Client: The target is the molybdopterin synthase sulfur carrier subunit from the TACK group.

Target sequence: MLNTFLSEEAVMRVKVRYFASLREVLGIGEEEYEVDEGTKLIDLLLNRIPERHRYAAEIWRERIRGLLKGEAAGYIVIVNGDRAKLDQELKDGDLVAVLPPVGGG

Starting nanobody: DVQLVESGGGLVQPGGSLRLSCAASGFTSSINLMGWFRQAPGKEREFIGSILVRSGETFYAVSEKGRFTISRDNSKNTLYLQMNSLRPEDTAVYYCAARVMDRPEPGYHYWGQGTLVTVSS

Structure prediction before any mutation:
């Protein structure tokens, strides 16, 4: 007899949207990630996204590197409509938008 | 369906050069990314580099030392790999790969049959 009373673990789900050249790099416009409590935005950006998209991991890391250096003309990360800090913790239901620099090239 | 056919492989001496081609046919309009890979005998397939079809930007594996150049001719739907200063350790089957937009499957969705490059005196 199968036991159906397994405890439900809290699984945080975040949605990520990719725009313009970043959508081109990954070949997809949005997706969800399941993350553990305490997961930081920077871990999603540098580890989880390239891990899922190994075919584009080096392109992605190269594109995101300016964000890590804090460059004003670099990529912008928005969480729930507000500009995010890279070290902030993700929360269940977060909507993360990753935008390339305007006029990039 | 997309079909990829590599050509240009062969025997070359150390220090030599080769240009590989990958002709794409079929439903090519949805391709967003193309890449080159290689697989030496007994080794895992190794990423060399890729090109974004729309922008023409190229990206190379971190281990790449600048001897290889990727380019693409949009009018012919053909991807190129220029390999210079070839060494015996470059001996491998070279594969072309393509990813199509908005497919949930990870990775490259289409692969060529491969073309053998042998670097030996």
């Amino acid at each position: 007899m199968l036991n159906t009373f397994l405890s439900e673990e809290a699984v945080m789900r975040v949605k990520v949207r990719y725009f313009a050249s970043l959508r081109e790099v990954l070949g997809i416009g949005e997706e969800e990630y399941e993350v553990d409590e305490g997961t930081k935005l920077i871990d999603l950006l540098l580890n989880r996204i390239p891990e899922r998209h190994r075919y584009a991991a080096e392109i992605w890391r190269e594109r995101i590197r300016g964000l890590l250096k804090g460059e004003a003309a670099g990529y912008i990360v928005i969480v729930n409509g507000d500009r995010a800090k890279l070290d902030q913790e993700l929360k269940d239901g977060d909507l993360v938008a990753v935008l390339p620099p305007v006029g990039g090239g | 369906d997309v079909q990829l056919v590599e050509s240009g492989g062969g025997l070359v001496q150390p220090g030599g050069s080769l240009r590989l081609s990958c002709a794409a046919s079929g439903f090519t309009s949805s391709i967003n990314l193309m890449g080159w890979f290689r697989q030496a005998p007994g080794k895992e397939r190794e990423f060399i580099g890729s090109i974004l079809v729309r922008s023409g930007e190229t990206f190379y594996a971190v281990s790449e030392k600048g001897r290889f150049t990727i380019s693409r001719d949009n009018s012919k739907n053909t991807l190129y790999l220029q390999m210079n200063s070839l060494r015996p350790e470059d001996t491998a089957v070279y594969y072309c790969a393509a990813r199509v937009m908005d497919r949930p499957e990870p990775g490259y969705h289409y692969w060529g049959q491969g073309t053998l490059v042998t670097v030996s005196s």

Consultant: All structures and binding effects here are computed predictions, not measurements.

Client: Numbering sequentially along each chain, the first trial is R54S in the nanobody's CDR2. What happens?

Consultant: The change is predicted to be harmful. It trades a long, positive side chain for a small polar one, but neither the start nor the variant is placed reliably on the target, so contacts cannot explain why.

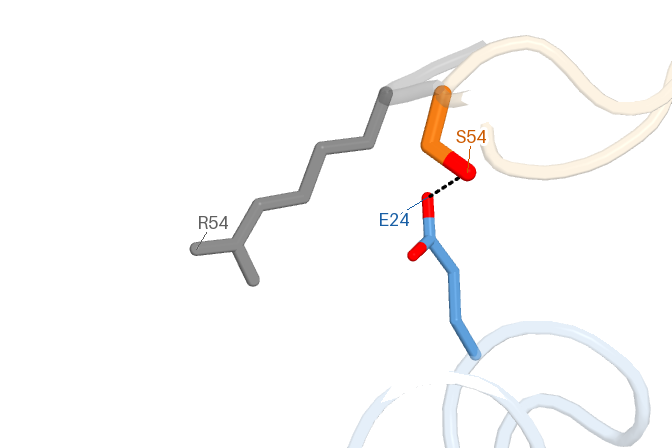
R54S near target E24, with the old side chain gray, the new one orange and target residues blue. The close-ups each come from a single predicted structure, whose polar contacts are dashed; a bond that most other predictions lack is treated as absent in the text.

Client: What about M101I in CDR3?

Consultant: It is predicted to diminish binding. Flexible methionine becomes a stiffer, branched isoleucine, again with no dependable pose to interpret.

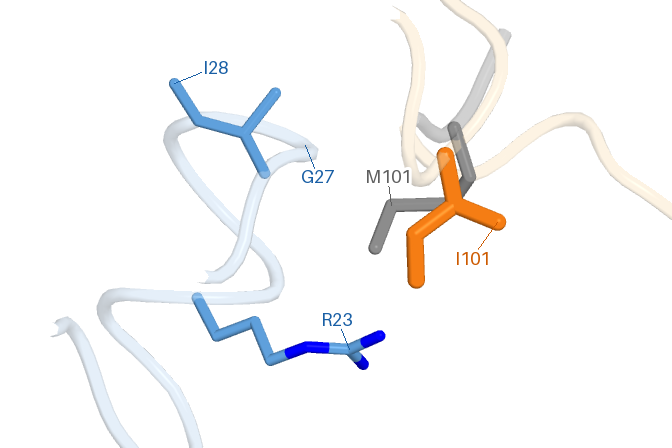
M101I with target R23, G27 and I28.

Client: And L33I+S55H+Y108W, one change in each CDR?

Consultant: The modelled interface deteriorates. The trial moves a branch point and adds bulk at the other two sites, but the placement stays uncertain and no single change can be blamed.

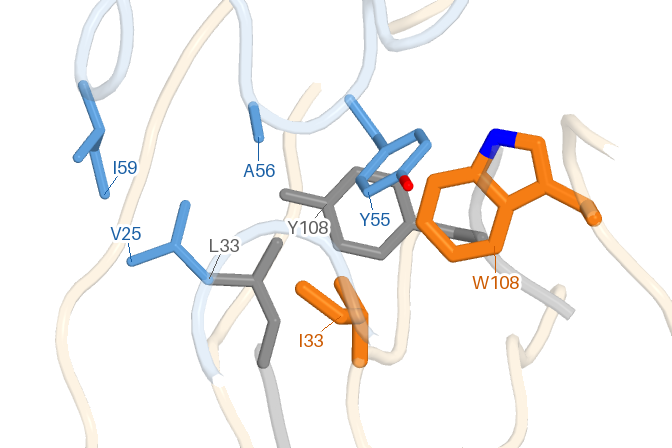
L33I and Y108W with target V25, Y55, A56 and I59.

Client: How does D102V in CDR3 fare?

Consultant: Worse than the start, by prediction. A negative charge gives way to a branched hydrophobic group, with no trustworthy contacts to supply a reason.

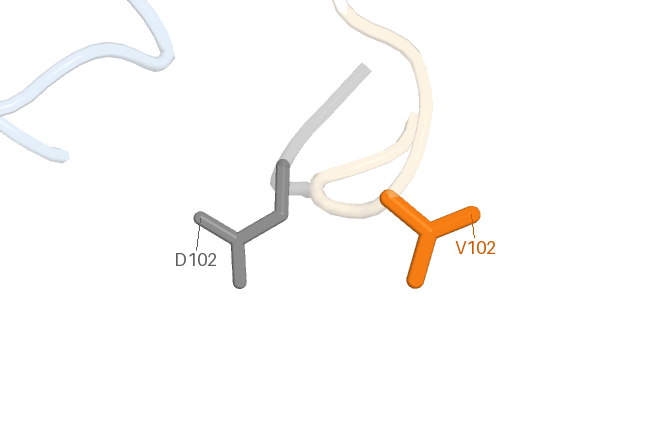
D102V, with the old binder laid onto the new pose.

Client: What does Y108N do in the same loop?

Consultant: It is expected to diminish binding. A small amide replaces the aromatic ring, and the binding mode remains unresolved.

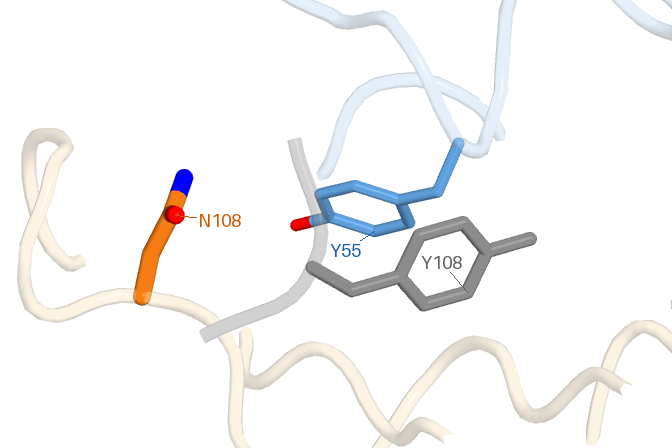
Y108N with target Y55, the old binder laid onto the new pose.

Client: And Y108S?

Consultant: That is also predicted to be harmful, so the start remains the baseline. Small polar residues may suit this position poorly, though there is no reliable pose to support that inference.

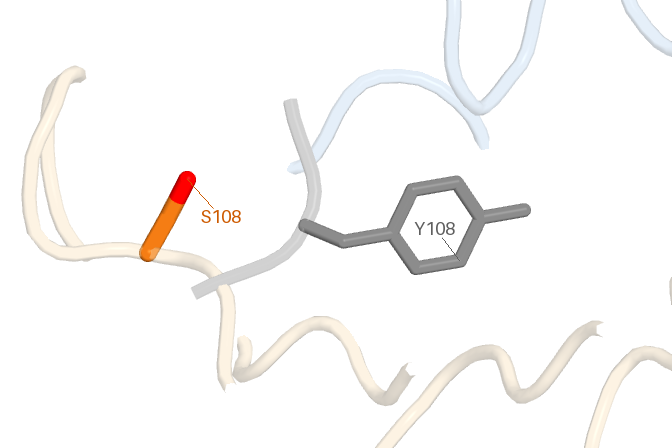
Y108S, with the old binder laid onto the new pose.

Client: What about G107T, next door?

Consultant: The modelled interface improves, and this becomes the baseline. The nanobody now has a credible pose, in which T107 just grazes target Y55. So light a contact seems insufficient to explain the gain. Threonine allows fewer backbone conformations than glycine, so it may steady CDR3.

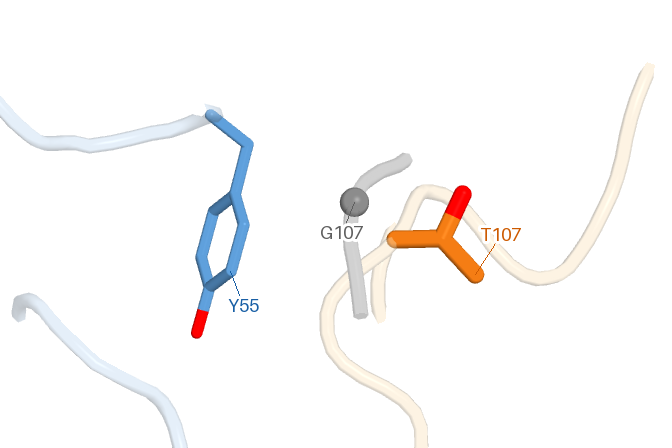
G107T with target Y55.

Client: With T107 in place, how does M101L+R103I+P106L in CDR3 do?

Consultant: Predicted binding falls sharply. In the baseline, M101 rests against target R23 and G27, R103 brushes target G27 and I28, and P106 lies against target R52 and Y55. The variant has no reliable placement. Losing proline's rigidity, methionine's reach or arginine's charge could each matter, but the trial cannot separate them.

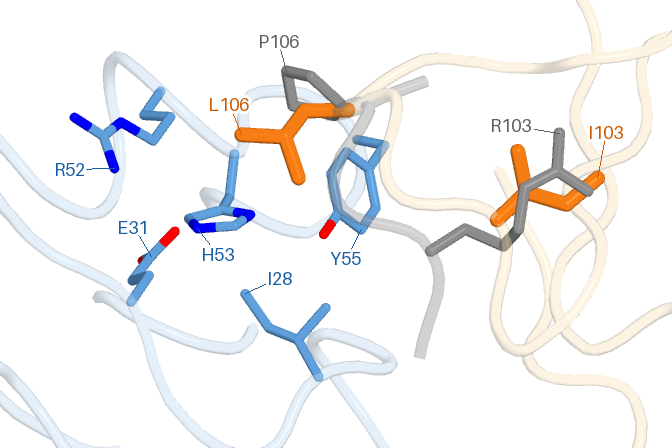
P106L and R103I with target I28, E31, R52, H53 and Y55.

Client: And R99M alone, also in CDR3?

Consultant: It is predicted to be very harmful. R99 hydrogen-bonds to the backbone of target L26 and to target Y55, which it also leans against. Methionine keeps much of the length but lacks the charge and side-chain donors, which plausibly explains why the pose becomes uncertain. Arginine stays.

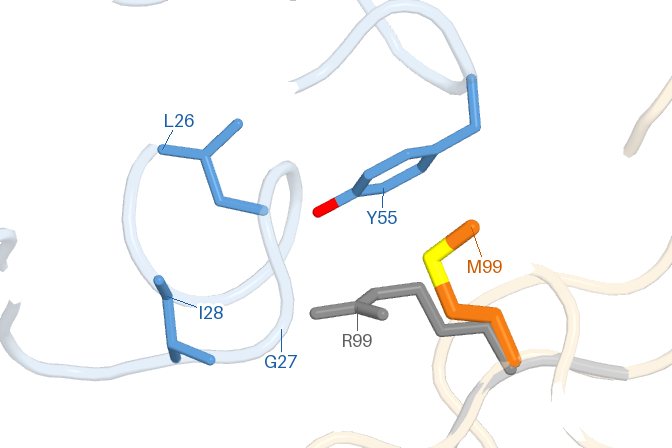
R99M laid onto the earlier design's pose, with target L26, G27, I28 and Y55.

Client: What happens with D102G?

Consultant: The modelled interface comes out about even, so the baseline stands. D102 forms a salt bridge with target R23 and a backbone-to-backbone hydrogen bond with target G27, whereas G102 has no consistent contact.

The pose also shifts. Binder F47, L52 and F59 gain contacts with target I59, S21 and V25, respectively. Meanwhile, binder R54 and R99 lose hydrogen bonds to target E24 and Y55, and M101 leaves target G27. The gains and losses may cancel.

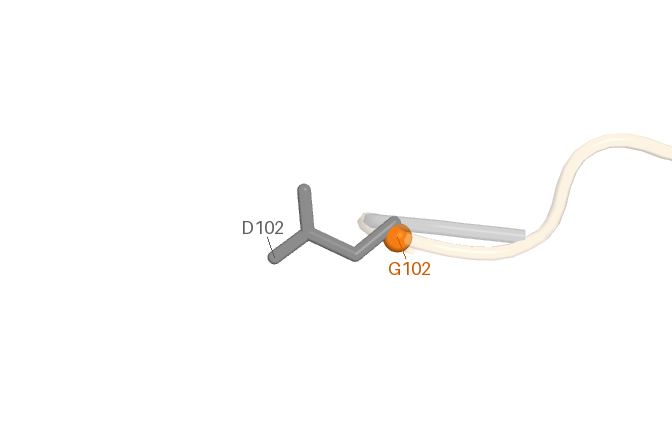
D102G, with the old binder laid onto the new pose.

Client: How about Y108F?

Consultant: This is predicted to boost binding greatly, and it joins G107T in the baseline. Either ring sits against target Y55, and only the hydroxyl is removed, yet the surroundings reorganize. Binder R99 and P106 give up contacts with Y55, while framework residues F37 and F47 close against it and binder S50 hydrogen-bonds to its backbone. Removing the hydroxyl may let that target tyrosine settle into an aromatic pocket on the nanobody.

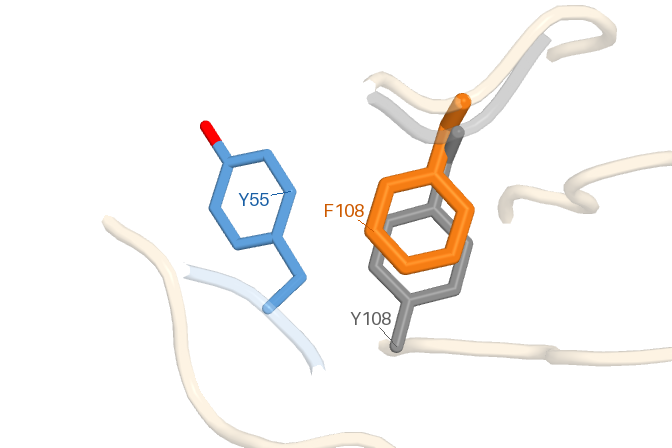
Y108F with target Y55.

Client: What does D102G do on this baseline?

Consultant: It is predicted to be harmless, with no clear gain, and is not kept. The salt bridge to target R23 goes, as does binder M101's contact with that arginine. Glycine does preserve the backbone hydrogen bond with target G27, which needs no side chain. The salt bridge appears dispensable.

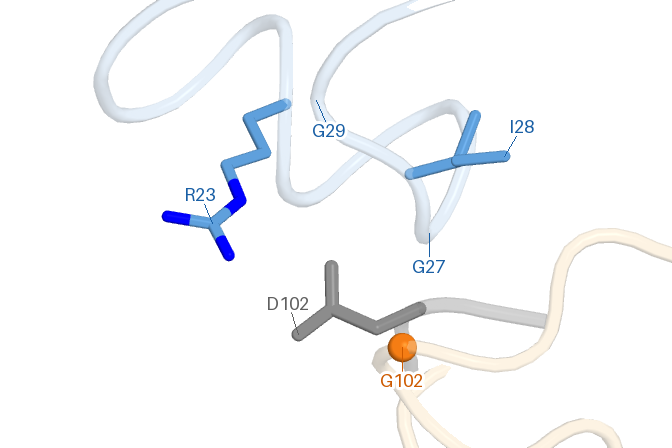
D102G with target R23, G27, I28 and G29.

Client: And R54K in CDR2?

Consultant: Predicted binding is essentially unchanged, and R54 stays. Both side chains lie against target E24. Each is long and positive, so either probably suits this acidic neighbour, which would also fit the earlier setback with serine.

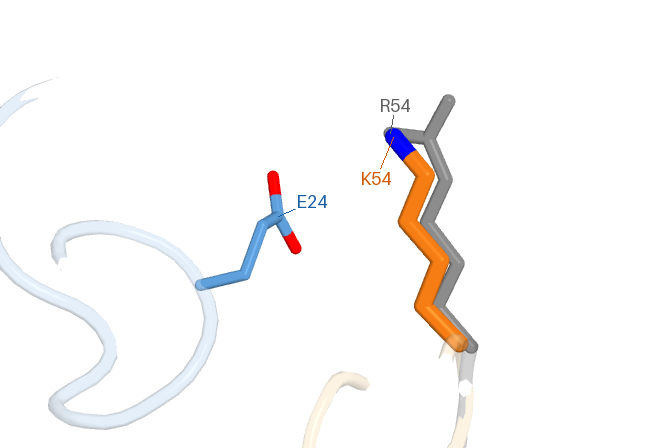
R54K with target E24.

Client: What comes of L52V+V53T+D102G, spanning CDR2 and CDR3?

Consultant: The combination is predicted to be helpful, and all three changes enter the baseline. The smaller V52 retains leucine's hydrophobic contacts with target V25 and I59. Binder position 53 has no stable contact before or after. G102 again drops the salt bridge to target R23 while holding the backbone bond with target G27.

Binder N32 and R99 now press against G27 too. R99 gains a hydrogen bond to its backbone, losing one to target V25 and its packing against target L26. The loops may fit this stretch better, but no single change earns the credit. D102G alone is neutral, so the gain seems to need at least one of the CDR2 changes.

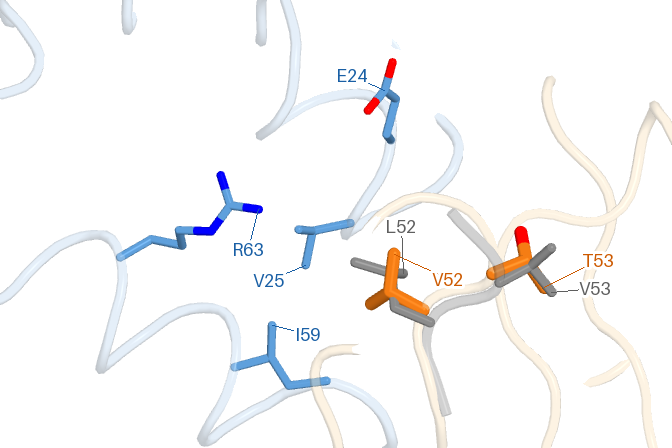
L52V and V53T with target E24, V25, I59 and R63.

Client: What about S29F+P104Y+F108Y, in CDR1 and CDR3?

Consultant: The modelled interface deteriorates badly, and the baseline is retained. Beforehand, S29 has no lasting contact, P104 skims target I28, and F108 meets target Y55. Afterwards, no pose is dependable. The restored hydroxyl at 108 is a reasonable suspect given Y108F, but the two added rings could also contribute.

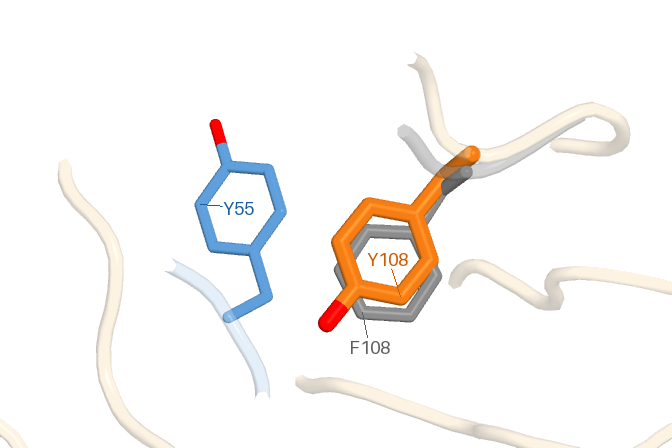
F108Y laid onto the earlier design's pose, with target Y55.

Client: And F108W by itself?

Consultant: A large loss of binding is predicted, so F108 stays. Phenylalanine fits against target Y55, whereas the tryptophan variant cannot be placed with confidence. Its larger ring, which carries a polar NH, may not fit the pocket. Being aromatic is apparently not enough.

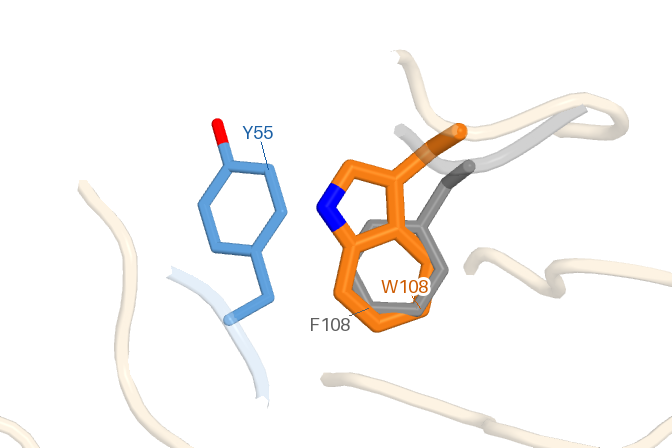
F108W laid onto the earlier design's pose, with target Y55.

Client: Which design is best overall?

Consultant: The one carrying L52V+V53T+D102G+G107T+Y108F. Its modelled interface is confident and far better than the start's.

Final sequence: DVQLVESGGGLVQPGGSLRLSCAASGFTSSINLMGWFRQAPGKEREFIGSIVTRSGETFYAVSEKGRFTISRDNSKNTLYLQMNSLRPEDTAVYYCAARVMGRPEPTFHYWGQGTLVTVSS

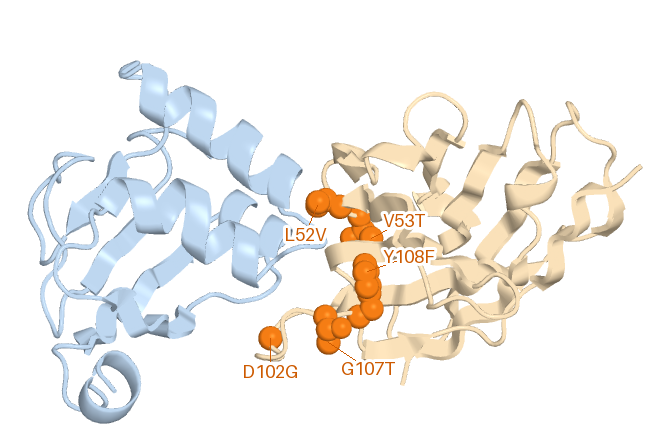
The whole final complex, with the target pale blue, the binder pale orange and side chains that differ from the start as orange spheres.

Client: So what does this target want from a binder?

Consultant: The predictions favor a hydrophobic pocket around target Y55, built from binder L33, F37, F47, F59 and F108, with S50 bonding to that tyrosine's backbone. They also favor hydrogen bonds to the target backbone from E24 to G27, supplied by binder N32, R99 and the backbone of G102.

Around these, binder V52 covers target V25 and I59, M101 meets target G27, and P106 meets target R52 and H53. Binder R54 and E57 form salt bridges with target E24 and R63, respectively. Several of these roles rest on the modelled structure alone, without a trial that isolates them.

The clearest predicted preferences in the binder are phenylalanine at 108, arginine over methionine at 99, threonine over glycine at 107, and a long positive side chain at 54. Position 102 accepts aspartate or glycine. The predictions argue against tyrosine or tryptophan at 108 and against replacing M101, R103 and P106 together with leucine and isoleucine. On weaker evidence from the uncertainly placed start, they also disfavor serine at 54, isoleucine at 101, valine at 102 and small polar residues at 108.